The target, the UPF0178 protein CMD54_07885 from Gammaproteobacteria, poses a mixed chemical problem. Greasy strands lie beside a helix with an acidic, polar face, and charged side chains stand around both. A binder has to cover the oily part without leaving the charges and polar groups unanswered. The binder here is a nanobody, which mostly touches its target through three loops, CDR1, CDR2 and CDR3. Every structure and every change in binding described below is a computer model's prediction; none has been observed in an experiment.

Target: MAPEINVKITERFIIWVDADACPRPVKTLIYRASDRLNIPVVLVANGFLQKPPHPLVSIVQVSKGFDVADNVILESMNSGDLVITQDVPLASEVVARGGYGLNPRGSWYDKESVESYLRRRNEREEMREAGLVRGGPQPFSQRNTQQFARVFDQFLARLNRL
Starting nanobody: QVQLVESGGGLVQAGGSLRLSCAASGFTGRILISHWYRQAPGKEREWVAAINWDTGSTHYADSVKGRFTISRDNAKNTVYLQMNSLKPEDTAVYYCNVLIYLSTLKVEQYWGQGTQVTVSA

The two are predicted to dock like this:
Amino acid sequence: MAPEINVKITERFIIWVDADACPRPVKTLIYRASDRLNIPVVLVANGFLQKPPHPLVSIVQVSKGFDVADNVILESMNSGDLVITQDVPLASEVVARGGYGLNPRGSWYDKESVESYLRRRNEREEMREAGLVRGGPQPFSQRNTQQFARVFDQFLARLNRL
Amino acid sequence: QVQLVESGGGLVQAGGSLRLSCAASGFTGRILISHWYRQAPGKEREWVAAINWDTGSTHYADSVKGRFTISRDNAKNTVYLQMNSLKPEDTAVYYCNVLIYLSTLKVEQYWGQGTQVTVSA
Repeated sequence: MAPEINVKITERFIIWVDADACPRPVKTLIYRASDRLNIPVVLVANGFLQKPPHPLVSIVQVSKGFDVADNVILESMNSGDLVITQDVPLASEVVARGGYGLNPRGSWYDKESVESYLRRRNEREEMREAGLVRGGPQPFSQRNTQQFARVFDQFLARLNRL
Repeated sequence: QVQLVESGGGLVQAGGSLRLSCAASGFTGRILISHWYRQAPGKEREWVAAINWDTGSTHYADSVKGRFTISRDNAKNTVYLQMNSLKPEDTAVYYCNVLIYLSTLKVEQYWGQGTQVTVSA
């Protein structure tokens, strides 16, 4: 029995992707879900991005500049939309506006986790600037992709039940 | 077919004002967000302002904040840009951009043809 996406005439659900920082394997999972469930996906990118061959996937290319992509996402989304991003300040605003923020590594943002993420990021950046640690976060892995797939599919299954 | 018709450009002296309009038609669906972009000769296109059509929330590039106001009229599917205290640096072709959630569930971006704004010293 094929699942039905239950979108009321006055309601909508859109997946917004901060595409500049979204790994290709994660994008692939999002595109498959878009095809399977008829979910519109909007890729927001500063640079050129070739439109993938998926009918409900669209690209919004934005000018270079401070926070332009973040602003497009925040000003276009509604409560209940899903935003895929690694940018903690953007995720904080998404959650504050009643949206869902999901990190490409498969972690949900919420009020408490956003504060913790910001604190750890600031501490690590200060240590790196002071020469106390080397390198950045761990490289994106297949385990990260599997975790994202699990969390993402579980979320969409619950949403689609409605 | 979706059409965007921009108007309101022209020549104005520094310190003057202009109001741009962009009317969208030819679709079944609703506008999610409208933007204004501009492009000066020999420069890359830059984002200027945005408005959320559900909430009316607005955002502006730093270079125009306090001088430009974006607004919309839901009944006319029209977005406006009120430009005050114009400077020669504001000289550009201004483009309307709309993101539309179509009844087919597609989210599509559309561009206007542009309207010239020229601010003389």

Residues are numbered sequentially along each chain as shown. On the target, I14, W16, V42 and V60 belong to the strands, N71, E75 and S76 to the helix, and R12, K51 and K64 to loops. The starting nanobody is the first template. Each step changes the current template, and a variant replaces it only if it is predicted to bind better.

Problem: L32 sits in the binder's CDR1. Is the L32P variant a stronger binder?

Solution: No, it is predicted to be a much weaker one, and the template stays. L32 rests against the target's R12 and W16. With P32 the model finds no placement it can trust, so there are no new contacts to read. A likely reason is that proline is rigid and offers less nonpolar surface than leucine.

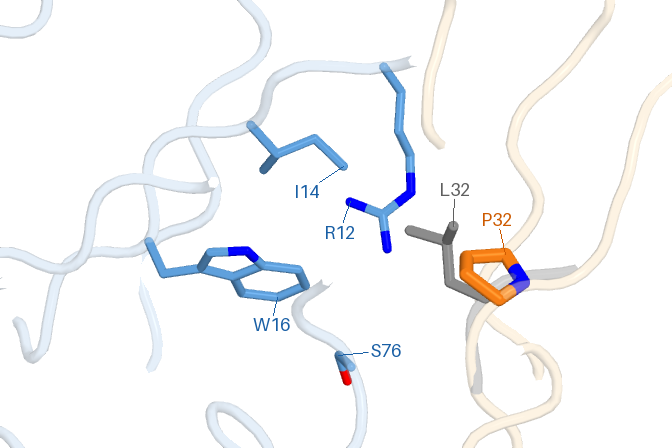
L32P laid onto the template's pose, near target residues R12, I14, W16 and S76, with the old side chain gray, the new one orange and the target blue. Here and below, any dashes link polar atoms that lie close in one sampled model; the text counts only contacts that most of the models share.

Problem: L105 lies in CDR3. Does L105G reduce the binder's affinity for the target?

Solution: Yes, the model expects a plain reduction, so L105 is kept. The leucine has only light contact with the target's N38, P40 and L56; G105 still grazes P40 and L56 but loses N38. Glycine has no side chain to cover a nonpolar neighbor, which probably accounts for the loss.

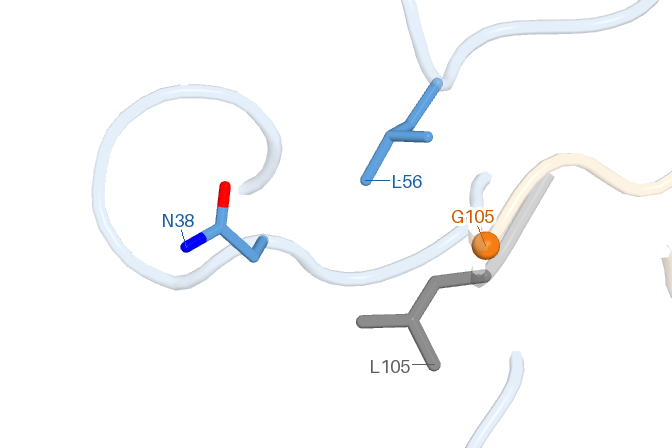
L105G beside target residues N38 and L56.

Problem: Y101 is another CDR3 residue. Does Y101W give this binder better affinity for the target than the template has?

Solution: No, much poorer affinity is predicted, and the mutation is dropped. Y101 lies against the target's R12. W101 is aromatic too, yet the model no longer settles on a reliable complex. Tryptophan's larger size may be the trouble, though without a trusted pose this remains a guess.

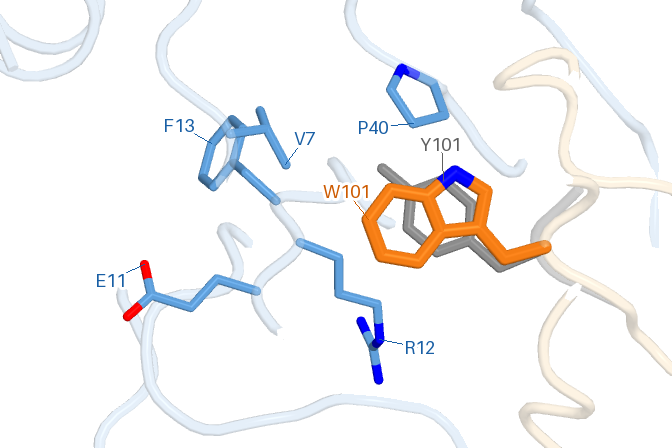
Y101W laid onto the template's pose, near target residues V7, E11, R12, F13 and P40.

Problem: V107 is near the end of CDR3. Can you tell me, please, whether binding to the target gets worse or better with the V107D variant?

Solution: Worse, most likely, and by a wide margin in the model; V107 stays. Its side chain nestles against the target's I14, P40 and V42, while its backbone hydrogen-bonds to S58. With D107 no dependable pose emerges. Placing a negative charge among nonpolar residues is probably costly.

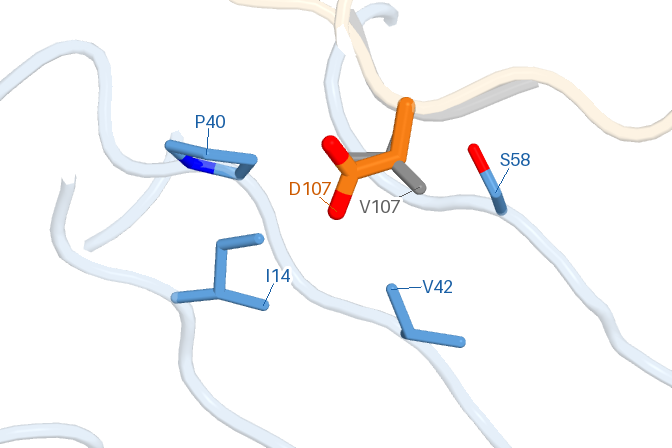
V107D laid onto the template's pose, near target residues I14, P40, V42 and S58.

Problem: L99 is in CDR3 as well. Could L99I cost the binder some of its grip on the target?

Solution: No, the predicted grip stays about as before, and with no gain the template is unchanged. L99 touches the target's W16 and V60; I99 keeps only V60. Elsewhere, the side chain of the binder's Q109 gains a hydrogen bond to the backbone of Q61, which may offset the loss. Both residues are nonpolar and similar in size.

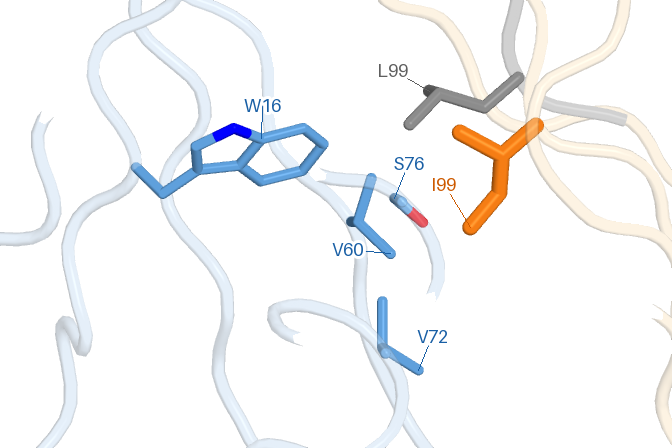
L99I near target residues W16, V60, V72 and S76.

Problem: R30 is a positively charged residue in CDR1. Is the R30D variant a stronger binder?

Solution: Yes, it is predicted to be stronger, and it becomes the template. R30 only brushes the target's R12, and D30 makes no steady contact at this step. Removing one of two like charges is a plausible benefit. In the new model, L32 also rests on S76 and N52 hydrogen-bonds to E75.

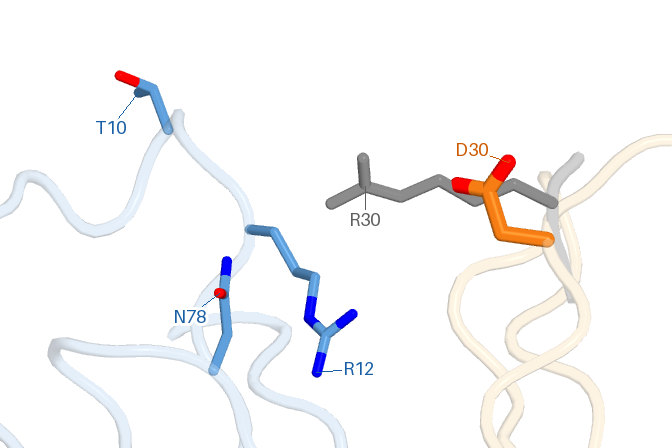
R30D near target residues T10, R12 and N78.

Problem: The template now carries D30, and I33 is nearby in CDR1. Does I33S reduce the binder's affinity for the target?

Solution: No, the model says it raises it, so S33 joins D30 in the template. I33 leans on the target's E75, whereas S33 touches S76 and hydrogen-bonds to it. A small polar side chain plausibly suits this polar patch better than a greasy one. Around it, L32 trades S76 for R12 and I14, H35 gains V72, and N52 loses its hydrogen bond to E75.

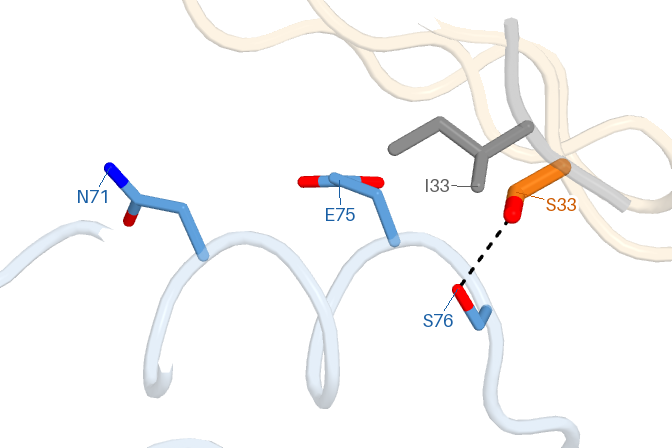
I33S near target residues N71, E75 and S76.

Problem: This step returns to position 101 in CDR3. Does Y101V give this binder better affinity for the target than the template has?

Solution: No, about equal affinity is predicted, and Y101 remains. V101 still touches the target's R12, so a smaller nonpolar side chain can serve here. Yet L32 loses R12, D54 loses its salt bridge with R12 and its hydrogen bond to N78, and the binder's K106 comes close to the like-charged K51. The contacts alone don't explain why the prediction holds level.

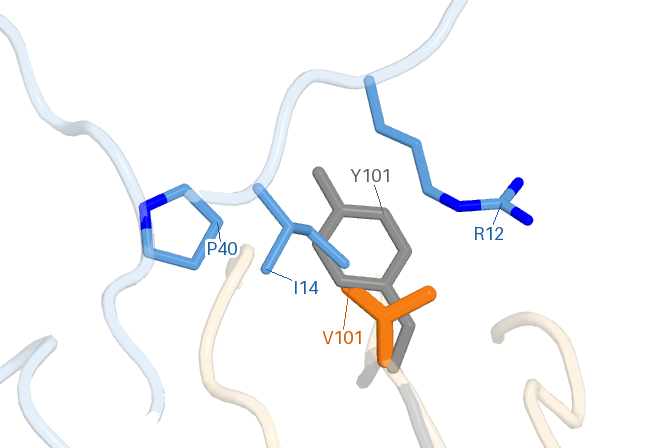
Y101V near target residues R12, I14 and P40.

Problem: S103 and T104 are neighbors in CDR3. Can you tell me, please, whether binding to the target gets worse or better with the variant that combines S103A and T104S?

Solution: Most likely neither, according to the model, and the template is kept. Position 103 has no lasting contact with the target before or after. At 104, both threonine and serine just graze L56. Small changes at the margin of an interface would be expected to matter little.

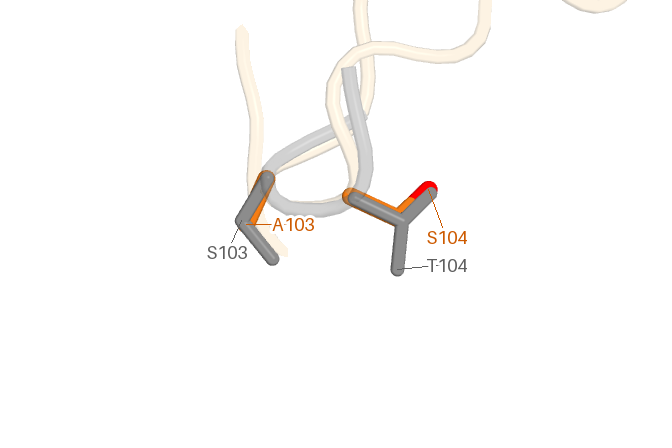
S103A and T104S, with no target residue close enough to be drawn.

Problem: S34 is in CDR1 and A50 in CDR2. Could S34A together with A50S cost the binder some of its grip on the target?

Solution: No, the grip is predicted to tighten, and both mutations enter the template. The contacts at the two sites don't show why: position 34 touches nothing steadily in either version, and residue 50 rests on the target's E75 as alanine or serine. The visible changes lie elsewhere. Y37 reaches V62, and Q109's side chain hydrogen-bonds to the backbone of Q61, although K106 now sits near K51. Since the pair was changed together, neither can be credited alone.

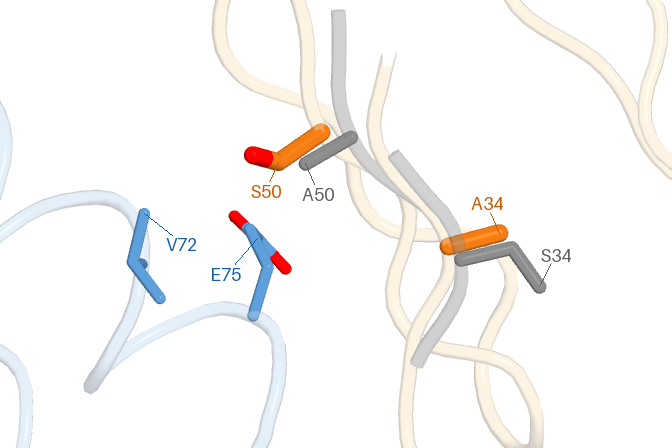
S34A and A50S near target residues V72 and E75.

Problem: Position 105 in CDR3 comes up again, now in the updated template. Is the L105I variant a stronger binder?

Solution: No, it is predicted to bind about as well, so L105 stays. L105 lies against the target's L56; I105 does the same and adds N38, while the binder's E44 loses its salt bridge with K64. Isoleucine is as nonpolar as leucine and much the same size, which fits the level result.

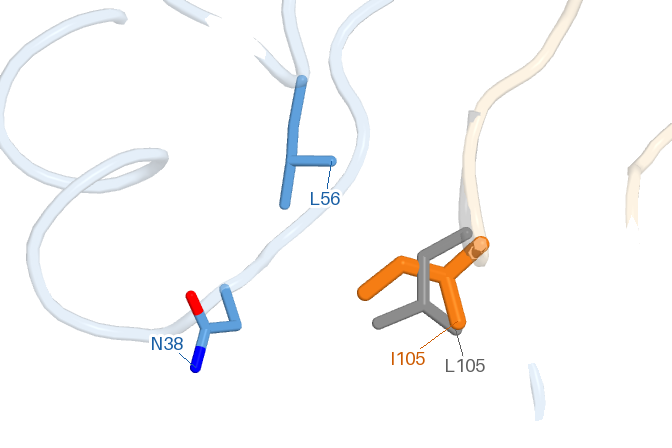
L105I near target residues N38 and L56.

Problem: S33 in CDR1 and S50 in CDR2 are both in the template. Does S33K combined with S50N reduce the binder's affinity for the target?

Solution: Yes, the predicted drop is large, and both serines are retained. S33 contacts and hydrogen-bonds to the target's S76, and S50 rests on E75. The double variant yields no pose the model trusts. A lysine might be expected to attract E75, so charge doesn't explain the result; the greater size of both new side chains might. The two effects can't be separated.

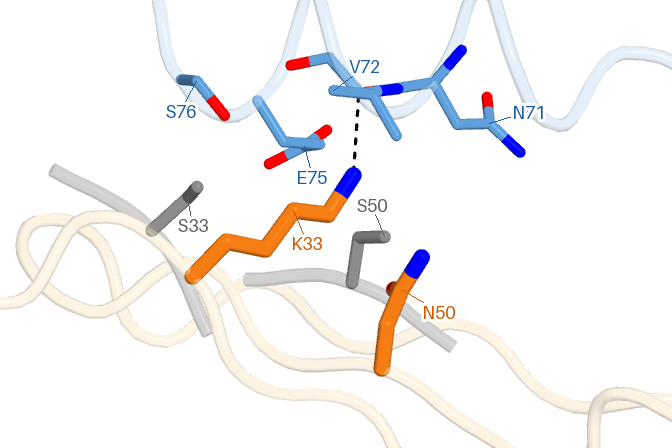
S33K and S50N near target residues N71, V72, E75 and S76.

Problem: D30 is in CDR1 and Y101 in CDR3. Does D30G with Y101P give this binder better affinity for the target than the template has?

Solution: No, poorer affinity is predicted, and the template stands. D30 now forms a salt bridge with the target's R12, which G30 cannot make. Y101 touches R12 and I14; P101 keeps only R12. L32 also loses R12 and I14, and D54 loses its own salt bridge with R12. Losing negative charge near R12 probably hurts, but the share of each mutation is unknown.

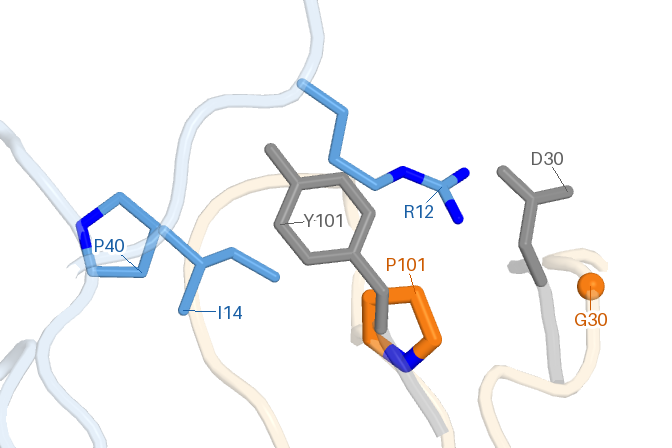
D30G and Y101P near target residues R12, I14 and P40.

Problem: N52 belongs to CDR2. Can you tell me, please, whether binding to the target gets worse or better with the N52I variant?

Solution: Worse, most likely, with a large predicted loss, so N52 stays. Its side chain hydrogen-bonds to the backbone of the target's E75 and M77 and also lies against E75. I52 keeps only that last contact, since its side chain cannot hydrogen-bond. Y37's contact with V62 and W47's links to S63 and N71 vanish too.

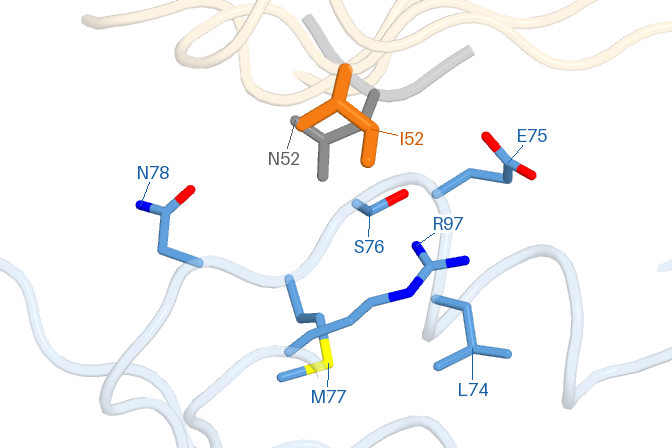
N52I near target residues L74, E75, S76, M77, N78 and R97.

Problem: H59 is at the far end of CDR2. Could H59Y cost the binder some of its grip on the target?

Solution: Yes, the model expects the grip to loosen, and H59 is kept. Both side chains lie against the target's N71 and E75, but only H59 hydrogen-bonds to E75. Tyrosine is bulkier, which may disturb the fit. Y37 also loses V62, E44 its salt bridge with K64, and S57 its hydrogen bond to R97.

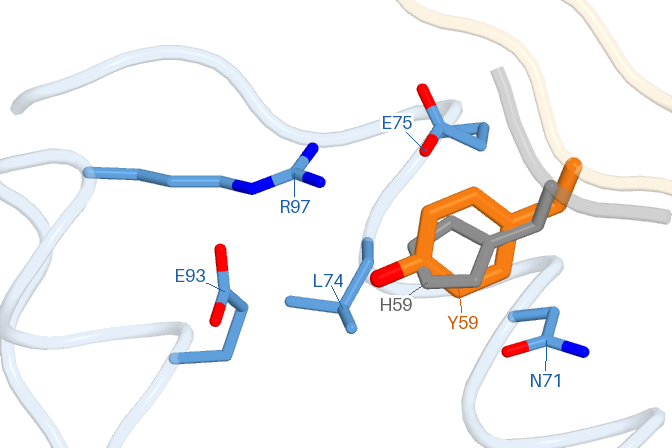
H59Y near target residues N71, L74, E75, E93 and R97.

The best design is therefore the template formed when S34A and A50S joined R30D and I33S. It is predicted to bind far better than the starting nanobody, and the model is confident of its interface.

Final design: QVQLVESGGGLVQAGGSLRLSCAASGFTGDILSAHWYRQAPGKEREWVASINWDTGSTHYADSVKGRFTISRDNAKNTVYLQMNSLKPEDTAVYYCNVLIYLSTLKVEQYWGQGTQVTVSA

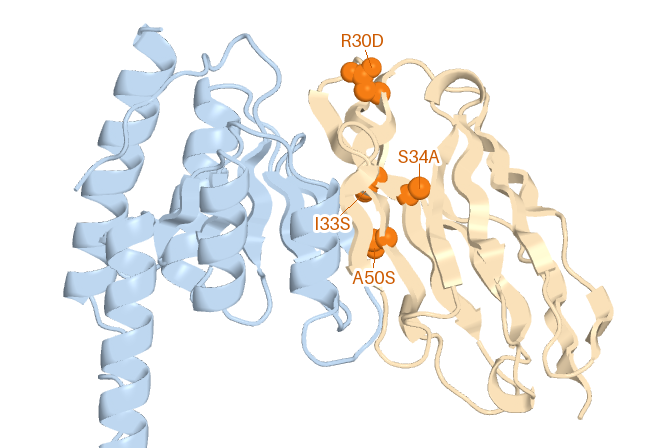
The whole final complex, with the target pale blue, the binder pale orange and the side chains that differ from the start shown as orange spheres.

What does this target want from a binder? Over its oily strands, the predictions favor nonpolar side chains: L32 by R12, I14 and W16, leucine or isoleucine at 99 and 105, and valine at 107, where aspartate fares badly. Beside R12, they favor a negative charge at 30 rather than a positive one, with D54 adding a second salt bridge. Position 101 accepts tyrosine or valine but not tryptophan; proline there was tested only alongside the loss of D30.

Along the helix, the predictions favor compact polar groups. S33 improves on isoleucine, N52 supplies hydrogen bonds that isoleucine cannot, and H59 does better than tyrosine. Serine at 50 is promising, but it was only ever tested with a second mutation. The changes to avoid are proline at 32, glycine at 105, and lysine at 33 combined with asparagine at 50. One blemish remains untested: the binder's K106 still sits close to the target's K51, two positive charges that would be expected to repel.